# Design review: a helical minibinder against a Paenibacillaceae group-specific protein

## The starting interface

The target was a group-specific protein from Paenibacillaceae, possibly a single domain of it.

Target sequence: MEDLNNRYNRLVEKEDQLLEELETIETYVDGMLSYTHKEGDRFQMTMIEGILNAVFALESDRRQHLLHVRFEKAMLSCRLQKQV

Starting design: NEELRAEFRRLQQEITETAQEIMRLLMQLLQVRARKKEEKGTGTEEDDEEEDKLEFRLSQALKRFPQLREKLREVWAEMAKEMSAEAFERFDRA

Computed backbone of the complex, before any changes:
């Protein structure tokens, strides 16, 4: 059986991964908008809009997952405090 | 807190709408600029005025977009703090 500390550490790793993914998404959205503003006549704008919409869907999914992970972390943290 | 979750959803929608507005303004800007190029670089006063209005609106949306994302992060952080407090309450009750 996996102990509570190992489960908690796996949730911390998942939390960190999700935060890194969200930061990457945020950075690319900002960069895409800035680059499209500067060089937009080089691109099919409806395709850029489609890419942004898909990226926002990914962002929403990651934020929902991160809330769940944080809730589970809090539950395990309570259990770990009571064990000591 | 339902108030925080409603604000989070409102901000997500507002961020998406602002990004769509940015893309619409960029498409309109490219159309104006293409018209000016077809006229051999001689823009009409109407096309120059339209381009200036579009650039101003675009500048405002581009400034607002990161402000909205910062506010979303703040609301999300408050939601996460409340979920931790809820977890402690559920554990004590069980």
């Amino acid at each position: 059986m996996e102990d509570l500390n190992n489960r908690y550490n796996r949730l911390v790793e998942k939390e960190d991964q999700l935060l890194e993914e969200l930061e990457t998404i945020e950075t690319y959205v900002d960069g895409m908008l800035s680059y499209t503003h500067k060089e937009g006549d080089r691109f099919q704008m409806t395709m850029i809009e489609g890419i942004l919409n898909a990226v926002f869907a990914l962002e929403s999914d990651r934020r929902q997952h991160l809330l769940h992970v944080r809730f589970e972390k809090a539950m395990l943290s309570c259990r770990l405090q009571k064990q000591v | 807190n339902e108030e925080l979750r409603a604000e989070f959803r409102r901000l997500q929608q507002e961020i998406t709408e602002t990004a769509q507005e940015i893309m619409r303004l960029l498409m309109q800007l490219l159309q104006v600029r293409a018209r000016k190029k077809e006229e051999k670089g001689t823009g009409t006063e109407e096309d120059d005025e339209e381009e200036d209005k579009l650039e101003f609106r675009l500048s405002q949306a581009l400034k607002r977009f990161p402000q909205l994302r910062e506010k979303l992060r703040e609301v999300w952080a408050e939601m996460a703090k409340e979920m931790s407090a809820e977890a402690f309450e559920r554990f004590d009750r069980a």

The 94-residue binder laid two helices along a helical face of the target. Helix 1 presented mostly nonpolar side chains to the stretch from target Leu33 to Phe56. Helix 2 ran from target His37, past salt bridges with target Glu26 and Glu59, to a largely nonpolar strip from target Leu67 to Cys78.

All structures and binding outcomes here were computed, not measured. Each mutant was made from the template, meaning the best design at that point. Mutations are always in the binder, and target residues are labelled as such.

## Helix 2 and the patch around target His37

Glu55Gly + Leu62Pro + Phe88Leu + Asp92Ser changed both ends of helix 2. Glu55 had hydrogen-bonded to target His37, Leu62 had rested against that ring, and Phe88 had touched target Cys78; Asp92 had no lasting partner. Against the template, the predicted advantage went to the template by a wide margin. No reliable bound structure emerged. Glycine and proline both destabilize helices, a plausible cause.

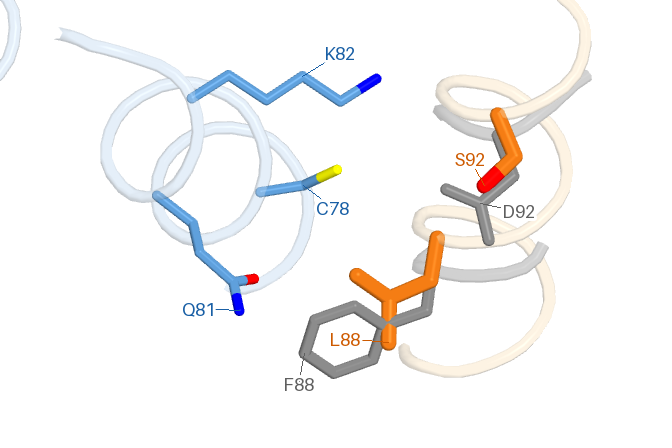
Phe88Leu and Asp92Ser near target Cys78, Gln81 and Lys82, with old side chains gray, new ones orange and target residues blue. Each close-up shows one of several predicted models, with close polar atoms joined by dashes; the text follows the consensus of the predictions, so the two can differ.

Met79Ile + Ser84Phe + Asp92Trp replaced a methionine lying on target Leu67, a serine grazing target Ala74 and the free aspartate. Introducing them gave looser predicted binding. The binder's placement was uncertain, so crowding by the two new aromatic rings is only a guess.

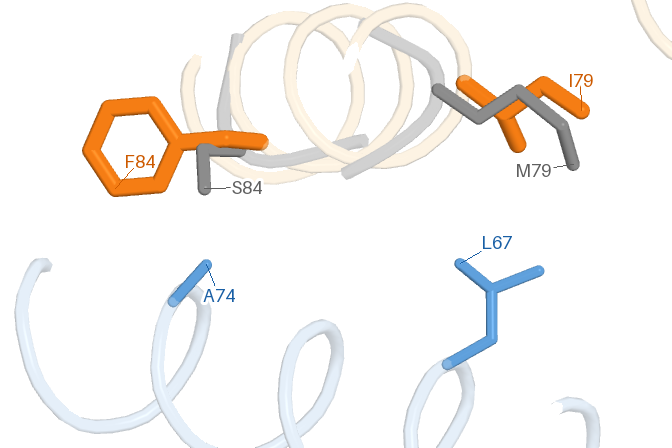
Ser84Phe and Met79Ile beside target Leu67 and Ala74.

Leu26Gln + Leu62Ile + Arg69Glu + Phe91Ile spanned the interface. Leu26 had nestled among target Thr36, His37 and Met45, with Leu62 also on that histidine. Arg69 had lain against target Glu26 and paired with target Glu59, while Phe91 covered target Cys78, Arg79 and Lys82. The modelled grip loosened greatly, and no contacts could be trusted. A glutamate among the target's acids would probably be repelled, though it was not tested alone.

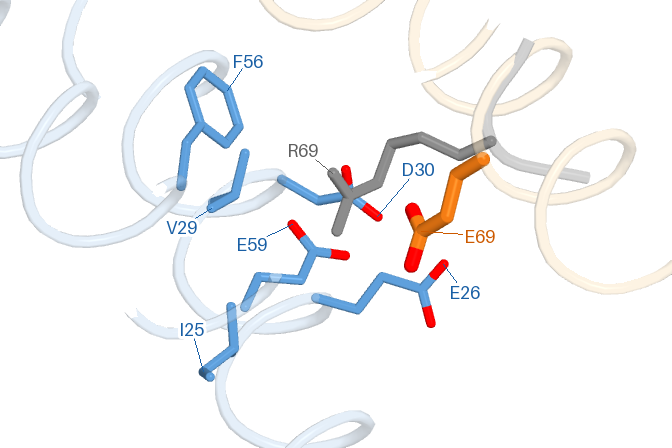
Arg69Glu, overlaid on the template's pose, near target Glu26, Asp30 and Glu59.

Leu26Glu + Phe88Leu + Phe91Lys altered the leucine on target Thr36, His37 and Met45 and both phenylalanines on target Cys78. The computed comparison favored the template. The mutant had no dependable pose, perhaps because burying charges where nonpolar groups had sat means stripping away their water.

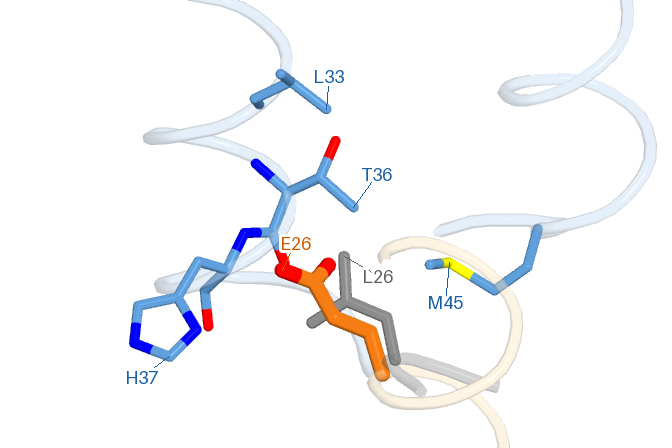
Leu26Glu among target Leu33, Thr36, His37 and Met45.

## The sites around binder Leu26 and Arg69

Leu26Val + Leu58Tyr + Arg69Asn exchanged two leucines touching target His37 and the arginine paired with target Glu59. With these in place, predicted binding was much looser, and the complex was poorly defined. Valine reaches less far than leucine and asparagine cannot form a salt bridge, so two patches may have suffered together.

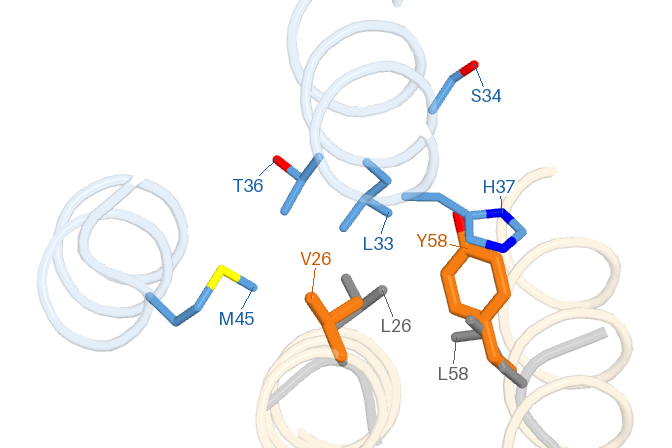
Leu26Val and Leu58Tyr, overlaid on the template's pose, around target Leu33, Thr36 and His37.

In Met27Ala + Leu58Ser + Arg69His + Phe88Tyr, the old residues had met target Met45, His37, Glu59 and Cys78, respectively. The mutant's computed grip loosened. Its position could not be established, but smaller side chains at 27 and 58 and a mostly neutral histidine at 69 would be expected to sacrifice packing and charge pairing.

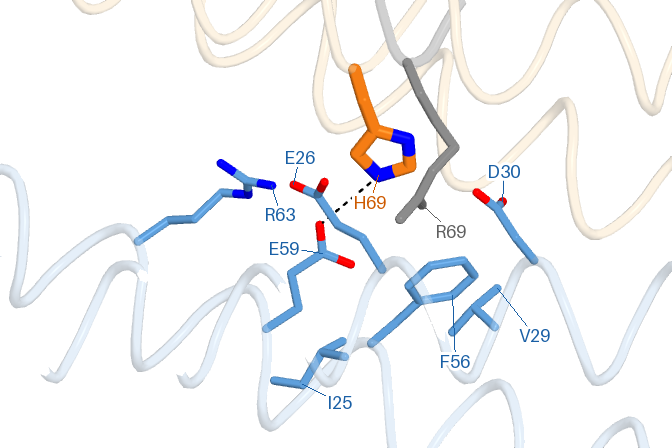
Arg69His near target Glu26, Asp30, Glu59 and Arg63.

Ile22Tyr + Leu26Glu + Met79Lys + Ser84Phe changed residues that had touched, in order, target Leu33, the His37 patch, Leu67 and, faintly, Ala74. Set against this mutant, the template held a large predicted advantage. No credible arrangement was found; charges at two formerly nonpolar contacts were a possible reason.

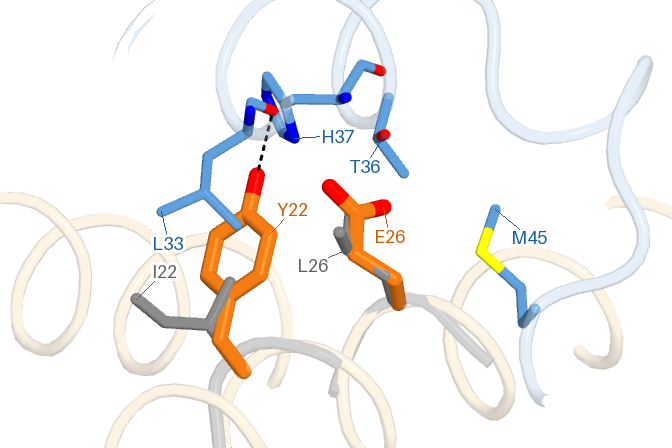
Leu26Glu and Ile22Tyr beside target Leu33, Thr36, His37 and Met45.

Leu26Val + Met27Leu + Arg69Ile replaced two neighbors of target Met45 and the arginine between target Glu26 and Glu59. The result was far looser modelled binding, without a trustworthy pose. As in the earlier Leu26Val mutant, the charge at 69 disappeared too, so those two effects could not be separated.

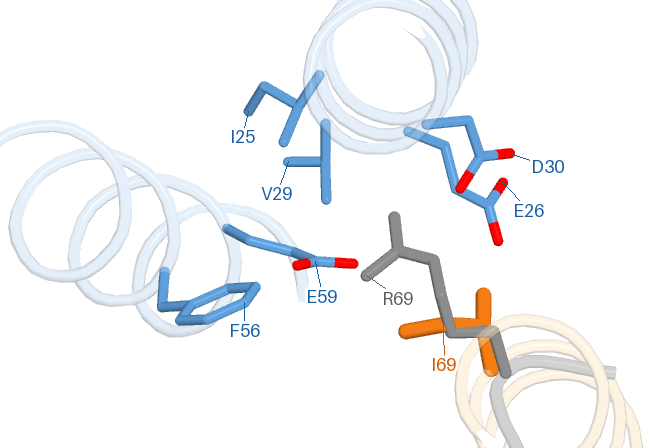
Arg69Ile, overlaid on the template's pose, near target Glu26, Phe56 and Glu59.

Lys37Met + Arg69Thr + Leu72Asp + Phe91Lys involved a lysine with no regular contact, the arginine bridging to target Glu59, a leucine on target Arg63, and the phenylalanine on target Cys78, Arg79 and Lys82. The predicted grip slackened. New contacts were unresolved, although the lost arginine and a lysine near basic target residues could both have contributed.

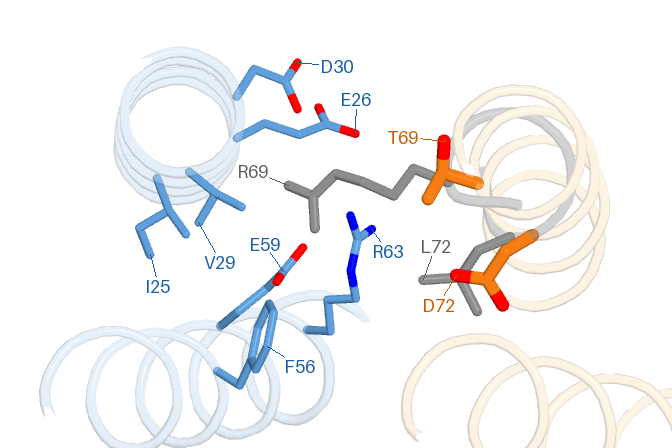
Arg69Thr and Leu72Asp, overlaid on the template's pose, near target Glu26, Glu59 and Arg63.

## Helix 1 and the far end of helix 2

In Leu29Ile + Met83Phe + Arg93Leu, only Met83 had consistently touched the target, at Leu67 and Phe71. Mutant versus template, the predicted advantage went strongly to the mutant, which became the template. Phe83 lay against target Ala74 and Cys78, while Ile29 and Leu93 stayed off the interface. Elsewhere, Phe8 gained target Leu67, Met27 gained target Ile48, Met23 traded target Ile48 for Asn53, and Phe65 lost target Val29. A rigid ring plausibly suited the nonpolar strip, but the other mutations may have helped indirectly.

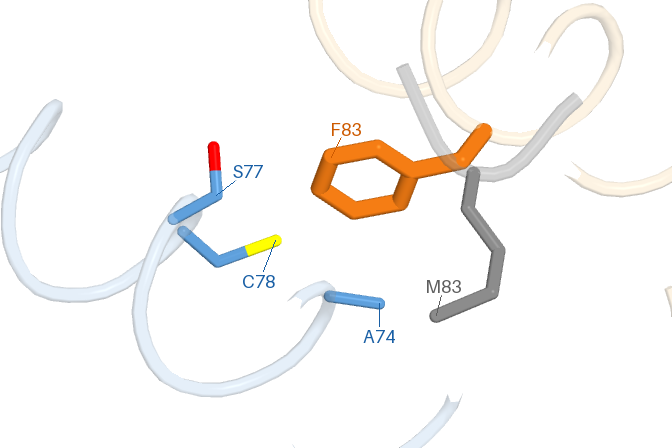
Met83Phe near target Ala74, Ser77 and Cys78, with the old binder overlaid on the new pose.

Arg9Phe + Ile22Arg + Leu30Ile + Arg90Asn changed two unengaged arginines, the isoleucine on target Leu33 and the leucine on target Gly40, Asp41 and Met45. Introducing them weakened predicted binding. Arg22 and Ile30 kept those partners, but the binder shifted. Despite some new contacts, Ala19 left target Phe56, Met23 left target Asn53 and Met27 left target Ile48. Accommodating a long, charged residue beside target Leu33 may have displaced the helix.

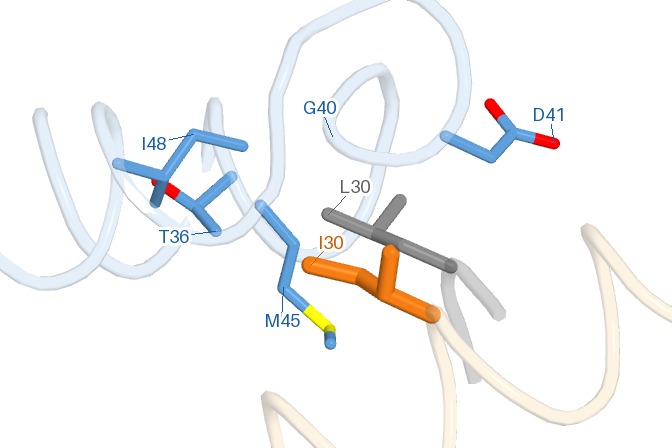
Leu30Ile beside target Gly40, Asp41 and Met45.

Phe8Tyr + Gln31Met + Glu55Tyr affected contacts with target Leu67, Met45 and His37, respectively, the last including a hydrogen bond. The modelled grip loosened sharply, leaving no reliable pose. Loss of that bond was one candidate cause, consistent with the earlier mutant containing Glu55Gly.

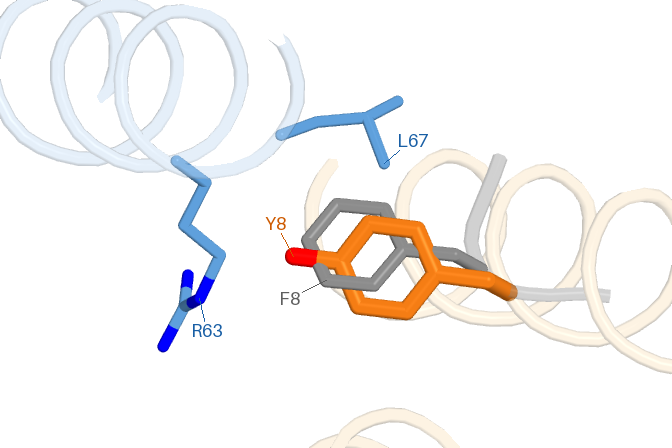
Phe8Tyr, overlaid on the template's pose, near target Arg63 and Leu67.

Glu21Arg + Met23Ile + Trp76Glu + Phe91Leu came next. Glu21 had no steady partner, Met23 had touched target Glu49, Leu52 and Asn53, Trp76 target Leu66 and Arg70, and Phe91 target Gln81 and Lys82. The computed advantage lay with the mutant, and all four mutations were carried forward as the new template.

Ile23 kept the methionine's partners and added target Phe56, while Glu76 formed a salt bridge with target Arg63. Leu91 settled against target Met75, Cys78 and Arg79, with a backbone hydrogen bond to target Lys82, and Arg21 remained free. Better charge pairing and nonpolar fit probably outweighed a new close approach of binder Arg73 to the likewise positive target Arg63.

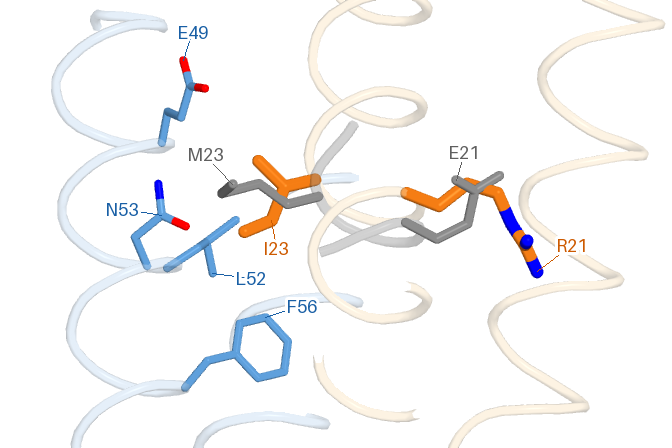
Met23Ile and Glu21Arg with target Glu49, Leu52, Asn53 and Phe56.

## Around target Met45

In Met27Val + Arg33Leu + Met79Leu + Glu86Val, Met27 had spanned target Met45, Ile48 and Glu49, and Arg33 had hydrogen-bonded to the backbone of target His37. Met79 and Glu86 had rested on target Leu67 and Phe71, respectively. These mutations brought looser predicted binding. Leu79 held its contact, but Val27 only brushed the target, and Leu33 and Val86 of the binder disengaged. The shorter side chains apparently lacked the reach.

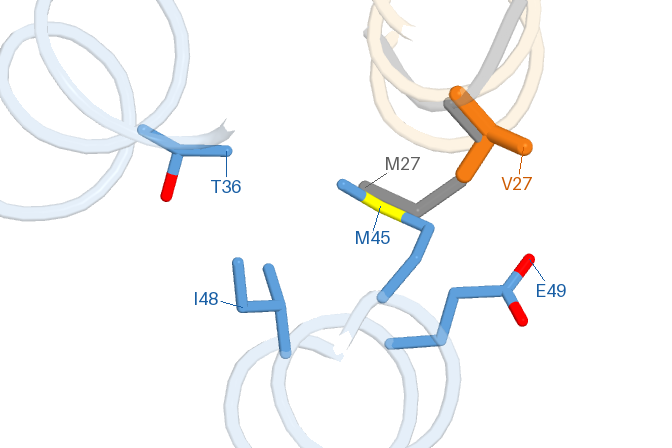
Met27Val near target Met45, Ile48 and Glu49.

Leu30Val + Glu55Ile + Glu76Asp + Asp92Gln altered the leucine on target Gly40, Asp41 and Met45, the glutamates bonded to target His37 and Arg63, and an aspartate skimming target Lys82. The computed grip became far weaker. Val30 lost target Gly40, Ile55 scarcely reached target His37, and Asp76 paired with target Arg70 instead; Gln92 stayed marginal. Ile23, Met27 and Gln31 also lost contacts, suggesting that weakened anchors had unsettled helix 1.

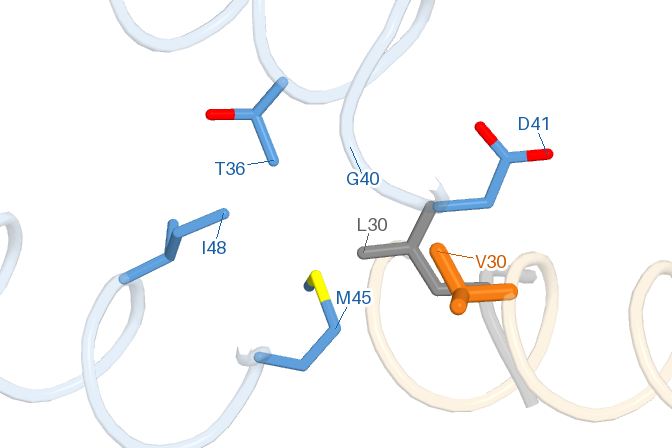
Leu30Val with target Gly40, Asp41 and Met45.

Leu30Val + Phe65Ala + Ala80Gly changed that same leucine, a ring lying on target Phe56 and an alanine just reaching target Arg70. Head to head, the prediction favored the template. This time Val30 kept all of leucine's partners, while Ala65 and Gly80 made no stable contact. Arg69 lost a salt bridge with target Asp30 and approached target Arg63, and Ile23 left target Asn53. Removing the ring may have deprived the central interface of support.

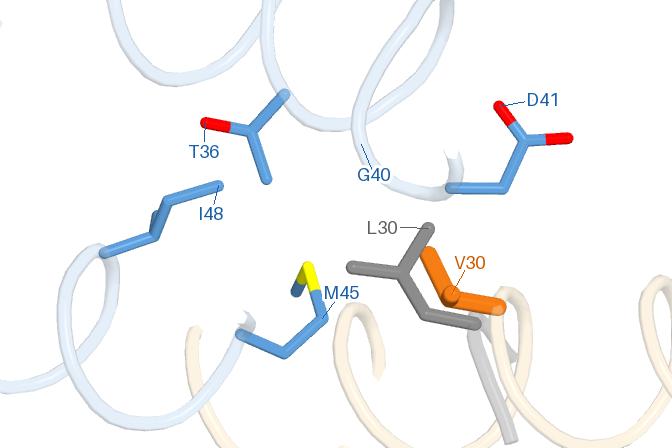
Leu30Val amid target Thr36, Gly40, Asp41, Met45 and Ile48.

## The edge near target Gln64

Gln12Met + Met27Leu + Pro66Ala replaced a glutamine hydrogen-bonded to target Gln64, the methionine on target Met45, Ile48 and Glu49, and a proline without a partner. With them introduced, predicted binding held about steady, and the template was kept. Met12 lay against target Ser60 and Gln64, while Leu27 retained all but target Ile48. New packing may have offset the losses.

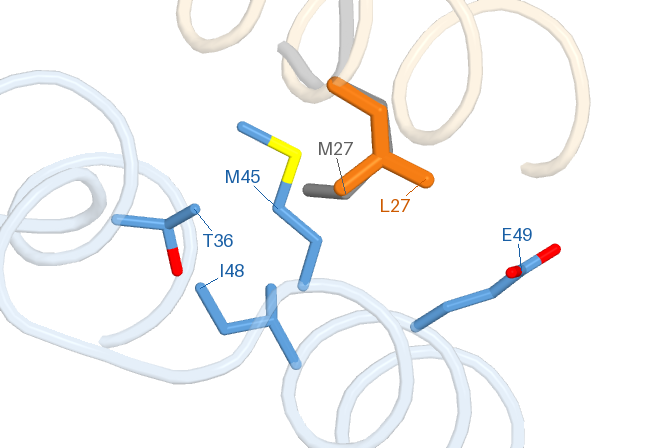
Met27Leu beside target Met45, Ile48 and Glu49.

Phe8Trp + Gln12Met + Ala34Arg changed the ring on target Leu67, the glutamine bonded to target Gln64 and an alanine grazing target Met45. The modelled grip neither tightened nor loosened appreciably, so the template stayed. Trp8 spread across target Arg63, Gln64 and Leu67, and Met12 touched target Ser60 and Arg63. Arg34 leaned on target Met45 and hydrogen-bonded to the backbone of target Phe43. These added contacts did not explain the tie.

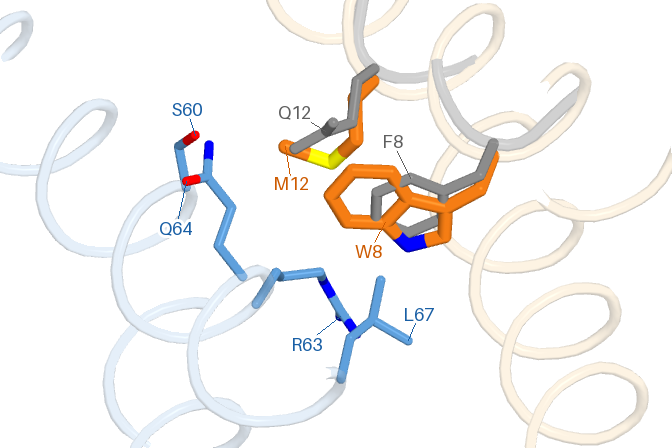
Phe8Trp and Gln12Met near target Ser60, Arg63, Gln64 and Leu67.

## The whole interface

The best design combined Leu29Ile + Met83Phe + Arg93Leu with Glu21Arg + Met23Ile + Trp76Glu + Phe91Leu. It was predicted to bind far better than the starting design, with a confidently modelled interface.

Final design: NEELRAEFRRLQQEITETAQRIIRLLMQILQVRARKKEEKGTGTEEDDEEEDKLEFRLSQALKRFPQLREKLREVEAEMAKEFSAEAFERLDLA

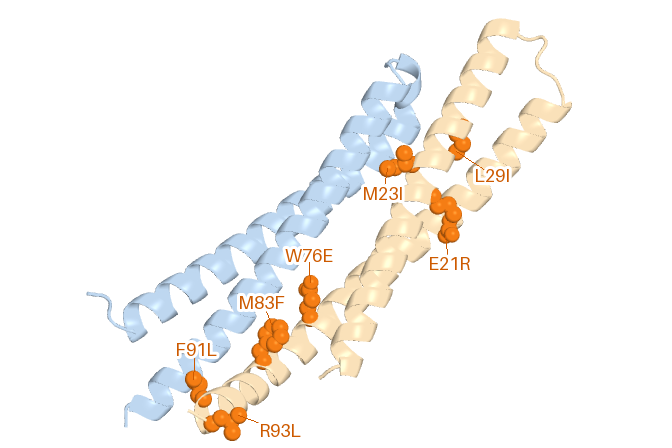
The final complex, with the target pale blue, the binder pale orange and side chains that differ from the start as orange spheres.

Because mutations always came in groups, the preferences at single positions are inferences. On helix 1, the predictions favored nonpolar side chains with enough reach: Ile22 on target Leu33, Ile23 on target Leu52 and Phe56, Leu26 on target Thr36 and His37, and Met27 and Leu30 around target Met45. Leucine at 27 appeared tolerable, as did tryptophan at 8 and methionine at 12.

On helix 2, they favored matched polar partners: Glu55 for target His37, Arg69 for target Asp30 and Glu59, Arg73 for target Glu26, and Glu76 for target Arg63. Substantial nonpolar residues completed the face, with Phe65 on target Phe56, Leu91 near target Met75 and Cys78, and Phe83, which in the final model lay on target Leu67, Arg70 and Phe71.

The predictions disfavored combinations that put charges at 22 or 26, replaced Glu55 or Arg69, shrank 26, 27, 30 or 65 to valine or alanine, or added glycine or proline to helix 2.